Substitutions in a nanobody designed against a Pseudomonas c-type cytochrome

The target was a c-type cytochrome, or possibly one domain of it, from an unclassified Pseudomonas: MWNKFAYACLLAGLGLLATAPAQAQVDGPALYRQHCAKCHGDDGRANNMRGRLLFAQDLGDAKWQEHTSDAEILAAIRNGARMMSGYASKLNLEQQQALVREVRGLRQP

The starting binder was a nanobody of 125 residues: EVQLVESGGGLVQPGGSLRLSCAASGVTNNVYVWGWFRQAPGKGREFVATHANFDGEGRTNYADSVKGRFTISRDNAGNSVYLQMNSLRAEDTAVYYCLFVSFVNGRIDDANFYWGQGTQVTVSS

Here is the predicted structure of the unmutated complex.
């Protein structure tokens, strides 16, 4: 009865127009890969060559995670720490907060 | 311009020792990292040792495979780095590279990485 184009238009029109707008979400994993993983490793353990060379923090360490507040992690991302550069001028606050959540997700048992 | 000169490689029997040296010229920064890396035939380059000077005190780290056998050190001026390699094994056979990292503002984004050309270490009977 309907060709594929008329069929698709009816479904797409109803679905797209009726939905609540999906908010654009900051991609925390992509930001981590772009800015952090080179030194901290894909898994946050800093066992890669560059992480070992530069004494990068092991972000997966449970003791460090327990003794480091979200505010301290955010401050390190914003202002830098030791040799780690800060991102206050390069990333907006929402992106920085997404990285705090990404760092928390790297915790190991 | 920073230039690196490596020396001290050679042929040694298992259980022997070698001392590698790497000298940097043109260094003007006070915050730096020295590194030693190696590449065995058919393998990727791997981390060996690092020495960093952050607050006037040296910090060191070693690959697990060399810990207790290798010692990284530097001269007082920080223009040279050494790798004392003791109790050498056949698996230590590789080209050894020194790395110098200079930090303009103490941050990685402004850092410059300088690699040596490598020196061959061969551990064989």
């Amino acid at each position: 009865m309907w060709n594929k184009f008329a069929y698709a238009c009816l479904l797409a029109g109803l679905g797209l127009l009726a939905t609540a707008p999906a908010q654009a979400q900051v991609d925390g994993p992509a930001l981590y890969r772009q800015h952090c993983a080179k030194c901290h490793g894909d898994d946050g353990r800093a066992n890669n060559m560059r992480g070992r060379l530069l004494f990068a923090q092991d972000l997966g360490d449970a003791k460090w995670q327990e003794h480091t507040s979200d505010a301290e992690i955010l401050a390190a991302i914003r202002n830098g720490a030791r040799m780690m550069s800060g991102y206050a001028s390069k990333l907006n606050l929402e992106q920085q907060q997404a990285l705090v959540r990404e760092v928390r997700g790297l915790r190991q048992p | 311009e920073v230039q690196l000169v490596e020396s001290g490689g050679g042929l040694v029997q298992p259980g022997g020792s070698l001392r590698l040296s790497c000298a940097a010229s043109g260094v003007t920064n006070n915050v730096y990292v020295w590194g030693w890396f190696r590449q065995a035939p058919g393998k990727g380059r791997e981390f060996v040792a690092t020495h960093a000077n952050f607050d006037g005190e040296g910090r060191t780290n070693y690959a697990d495979s060399v810990k207790g056998r290798f010692t990284i050190s530097r001269d007082n001026a920080g223009n040279s780095v050494y790798l004392q390699m003791n109790s050498l094994r056949a698996e230590d056979t590789a080209v050894y590279y020194c790395l110098f990292v200079s930090f303009v503002n103490g941050r990685i984004d402004d850092a410059n990485f300088y690699w040596g050309q490598g020196t061959q270490v061969t551990v064989s009977s």

The site comprised helical target residues M49, R50, R52, L53, L54 and N79, together with loop residues F55, G80 to S85 and K90. The binder's framework covered target M49, R52 and L53, its CDR2 lay against target F55, and its CDR3 ran along the loop containing target M83. Numbering is sequential along each chain and follows no antibody scheme.

All structures and binding effects were computed, not measured, and may be mistaken. Each variant was made from, and compared with, the best design so far, called the reference.

V33I+I108Q gave a poorer predicted binder. In CDR1, V33 had packed on target L53 and M83, whereas isoleucine met target L54. In CDR3, glutamine kept the backbone hydrogen bond to target M83 but traded packing on target R50 and L54 for a hydrogen bond to R50 and packing on M83. Either substitution could have disturbed the hydrophobic fit.

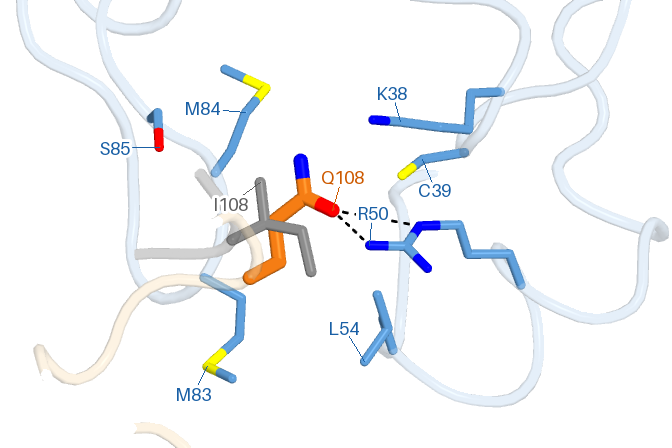
I108Q near target R50, L54 and M83, with the old side chain gray, the new one orange and target residues blue. Only one of the repeated predictions is pictured each time, with dashes for its possible hydrogen bonds; some don't hold up in repeat predictions, and the text doesn't count them.

With G106I+D109R, both in CDR3, predicted affinity decreased sharply. G106 had only grazed target R82 and M83, while D109 had hydrogen-bonded to target S85 and formed a salt bridge with target K90. The variant could not be placed reliably. Charge repulsion from K90 or the loss of a flexible glycine may have been responsible.

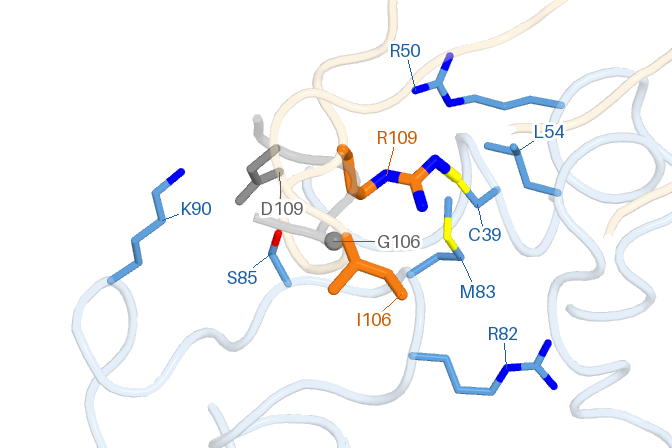
G106I and D109R with target R82, M83, S85 and K90.

F54M+L99E was predicted to be harmless, though no improvement, and was not kept. In CDR2, methionine retained the phenylalanine's contact with target M83 but lost target F55 and R82. In CDR3, glutamate scarcely reached target L53, on which leucine had packed. These contacts were apparently dispensable.

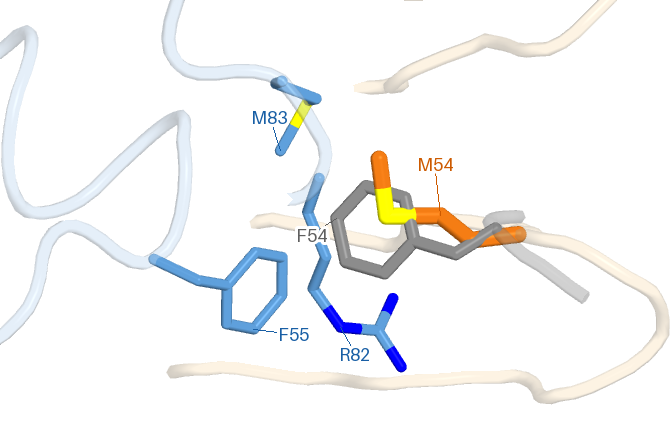
F54M beside target F55, R82 and M83.

I108T was predicted to be harmful. Threonine still packed on target L54 and kept the backbone bond to target M83, while adding hydrogen bonds with target R50 and the M83 backbone. The extra polar contacts probably did not repay the loss of hydrophobic bulk.

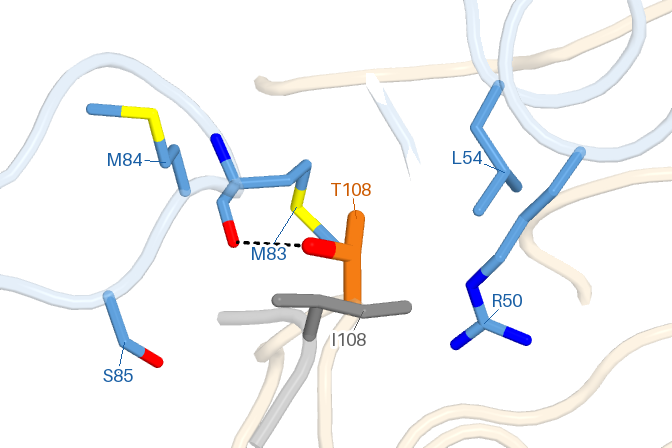
I108T among target R50, L54 and M83.

Predicted affinity also decreased with F113L in CDR3. The phenylalanine had rested on target R50, but leucine made no stable contact, and binder R107 lost its hydrogen bonds to the backbone of target N79 and R82. The ring may have helped to hold CDR3 in shape.

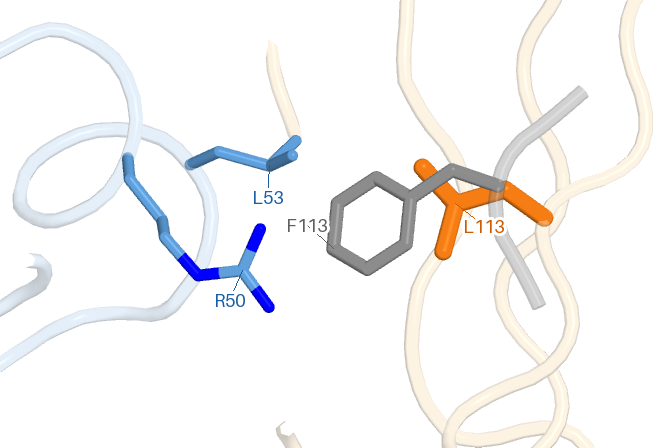
F113L near target R50 and L53.

F54Y+V101I produced a better predicted binder and became the reference. Tyrosine kept the packing on target R82 and M83, gave up target F55 and added a hydrogen bond to the R82 backbone. In CDR3, I101 brushed target L53 and L54, where valine had brushed only L53. Elsewhere, binder D64 gained a salt bridge with target R52, while binder I108 and F113 ceased to pack on target R50. The new hydrogen bond was a plausible contributor, but neither substitution was tested alone.

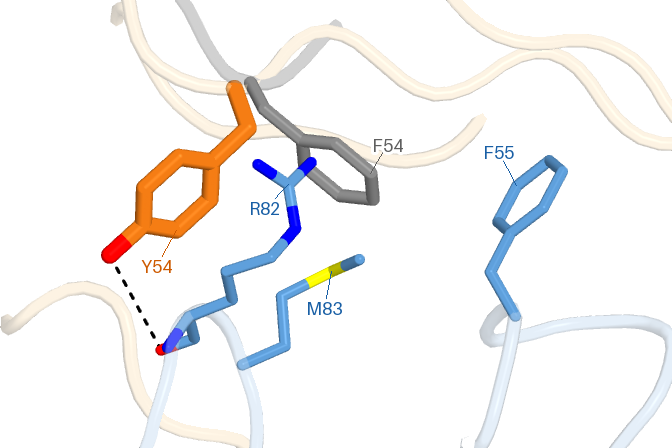
F54Y with target F55, R82 and M83.

E57D+F103L was predicted to be harmful. In CDR2, E57 had made no lasting contact, and aspartate only just reached target R82. In CDR3, leucine packed on target M83 as phenylalanine had, but binder R107 lost its packing on target A81 and S85, and binder D109 its backbone bond to S85. One or both substitutions may have loosened the loop.

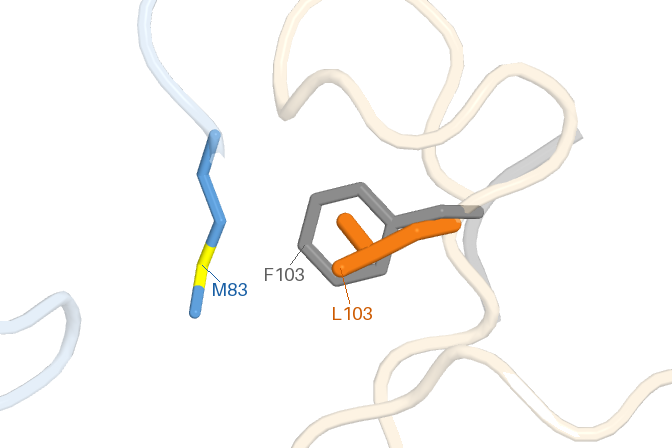
F103L beside target M83, with the old binder laid onto the new pose.

F103L+F113L was a much poorer predicted binder. L103 again met target M83, while L113 lost the phenylalanine's faint contact with target R50. The salt bridge between binder D64 and target R52 disappeared, as did the bond from binder R107 to target N79. Since F113 had hardly engaged the target in this reference, the rings may have mattered chiefly as supports for CDR3.

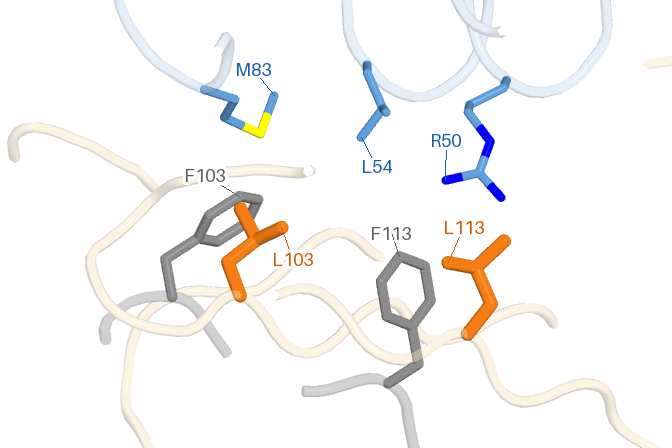
F103L and F113L with target R50, L54 and M83.

Y54T+R59Q, both in CDR2, decreased predicted affinity. Threonine hydrogen-bonded to target R82 and touched target M83, but lacked the tyrosine's packing on R82 and its bond to that residue's backbone. Glutamine stayed on target F55 and replaced the like-charge approach of R59 to R82 with a hydrogen bond, and binder D55 gained a salt bridge to R82. These polar gains may have been outweighed by the loss of a large side chain at binder position 54.

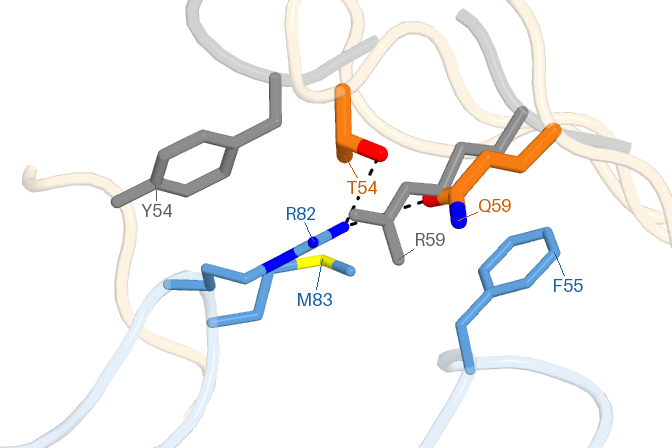
Y54T and R59Q with target F55, R82 and M83.

I108V yielded a poorer predicted binder. Valine preserved the backbone bond to target M83 but no longer packed on target L54. Together with the threonine result, this suggested that the position needed both the reach and the hydrophobicity of isoleucine.

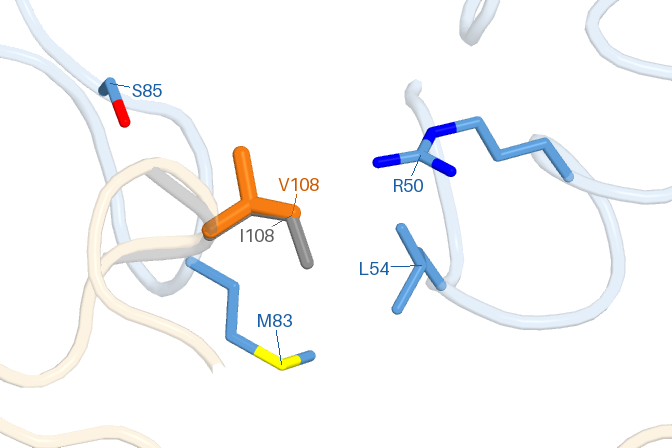
I108V near target L54 and M83.

R107K in CDR3 left predicted affinity essentially unchanged, and arginine was retained. It had hydrogen-bonded to the backbone of target N79 and R82 and packed on target G80, A81 and S85. Lysine kept only the R82 bond and the S85 contact, so a flexible cation able to reach backbone carbonyls seemed sufficient.

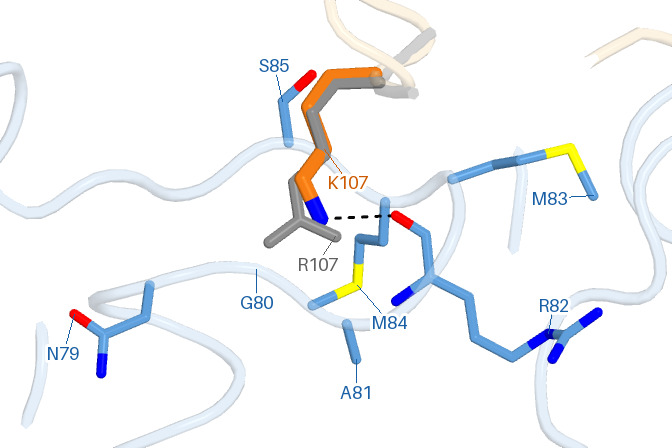
R107K along target N79 to S85.

R59H+R107Y was predicted to be harmful. Histidine remained on target F55 and removed the like charge near target R82. Tyrosine packed on target M83, M84 and S85 but made none of the arginine's backbone bonds, and binder V33 lost target L53 and M83. The missing bonds were a likely cost, although the pair did not establish this.

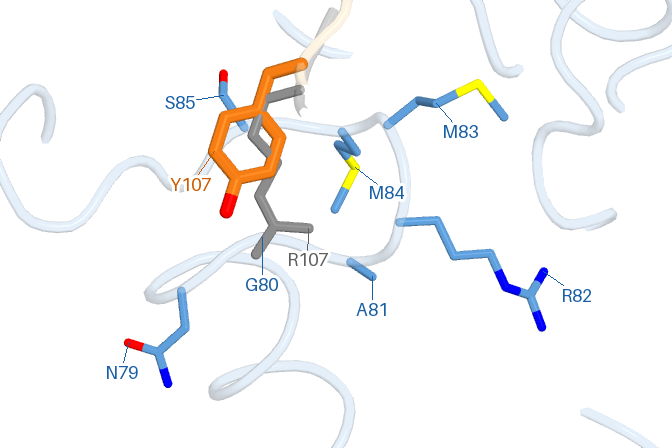
R107Y beside target N79 to S85.

A large decrease in predicted affinity followed V33S. Serine exchanged the valine's packing on target L53 and M83 for a hydrogen bond to the L53 backbone. The binder shifted, and its F47 and T50 lost their packing and hydrogen bond, respectively, with target L53. The valine had probably seated the binder against this hydrophobic patch.

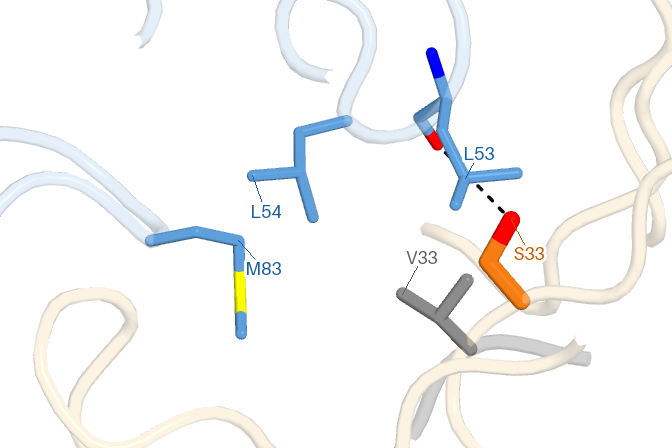
V33S near target L53, L54 and M83.

D55Y in CDR2 increased predicted affinity and was carried into the reference. Neither side chain made a persistent contact with the target. Binder V31 gained packing on target M83 and binder R107 regained a bond to the backbone of target M84, while binder Y54 and N61 lost their bonds to the backbone of target R82 and R52, respectively. The effect may have been indirect, as the contacts offered no clear explanation.

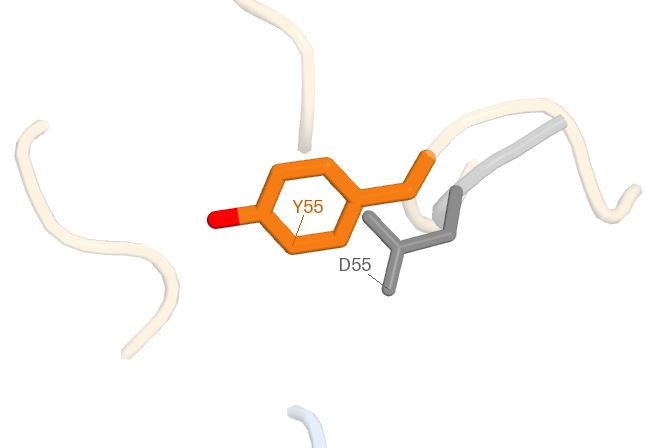
D55Y, with no target residue close enough to be drawn.

V33A made a far poorer predicted binder. The valine had bridged target L53 and M83, and with alanine no dependable binding arrangement emerged. Because alanine is nonpolar, the earlier serine result probably reflected lost bulk more than added polarity.

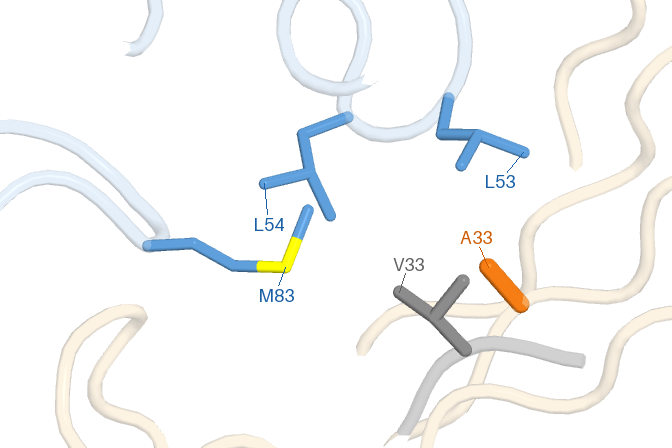
V33A near target L53, L54 and M83.

On its own, R107Y was predicted to be harmful. The ring lay along target R82 to S85, but the arginine's hydrogen bonds to the backbone of target N79, R82 and M84 were gone. Given the tolerance of lysine, this loop appeared to prefer a cationic donor to aromatic packing.

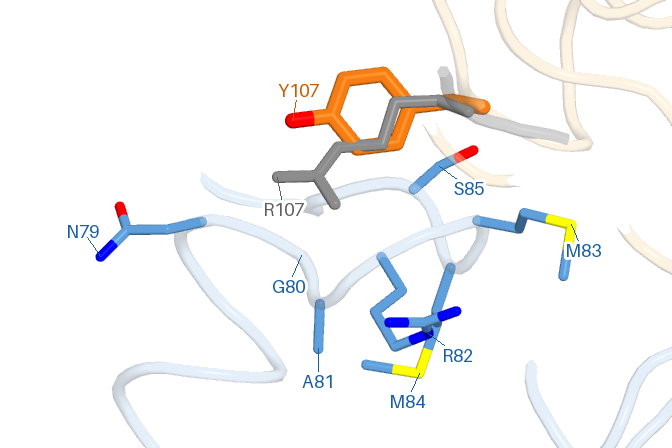
R107Y against target N79 to S85.

Predicted affinity decreased with F103Y. Both rings packed on target M83, and binder I108 even gained a backbone bond to target S85. The contacts did not account for the decrease, although the added hydroxyl may have been poorly accommodated.

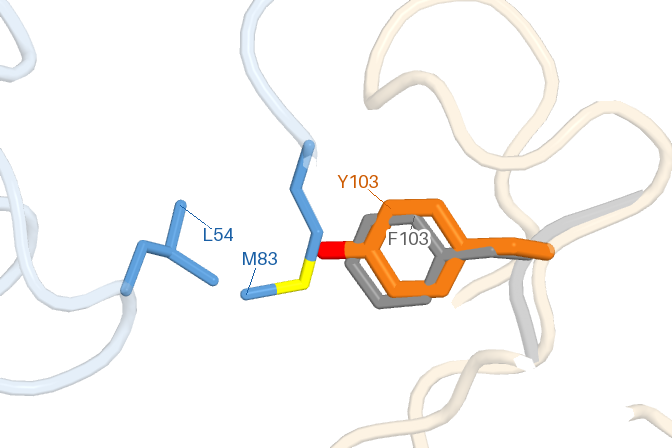
F103Y beside target L54 and M83.

The best design combined F54Y+D55Y+V101I, had a confidently modelled interface and was a far better predicted binder than the start: EVQLVESGGGLVQPGGSLRLSCAASGVTNNVYVWGWFRQAPGKGREFVATHANYYGEGRTNYADSVKGRFTISRDNAGNSVYLQMNSLRAEDTAVYYCLFISFVNGRIDDANFYWGQGTQVTVSS

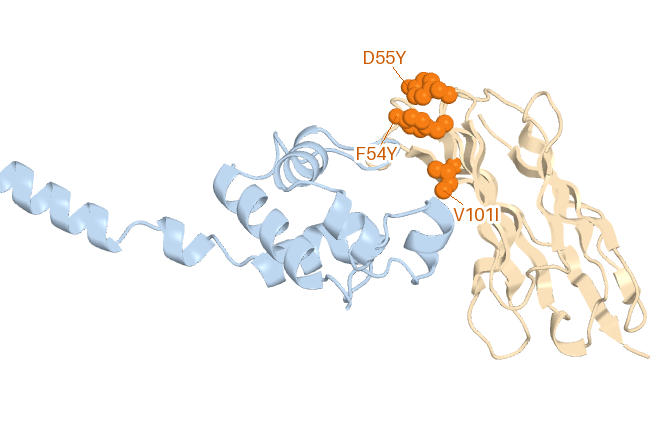
The final complex, with the target pale blue, the binder pale orange and the side chains that differ from the start as orange spheres.

Overall, the predictions favored a close hydrophobic fit around target L53, L54 and M83, supplied by valine at binder position 33, isoleucine at 108 and phenylalanine at 103. Binder F37, F47 and T50 also covered target L53 but were never varied. Along target N79 to S85, the predictions favored arginine or lysine at binder position 107 to bond with the backbone. They also supported keeping phenylalanine at 113 and, less certainly, glycine at 106 and aspartate at 109, the latter facing target S85 and K90. Tyrosine was preferred at binder position 55, while tyrosine at 54 and isoleucine at 101 were supported only as a pair. The changes to avoid were smaller or polar side chains at binder positions 33 and 108, tyrosine at 103 or 107, and leucine in place of the CDR3 phenylalanines, since new hydrogen bonds did not rescue predicted affinity where hydrophobic bulk had been lost.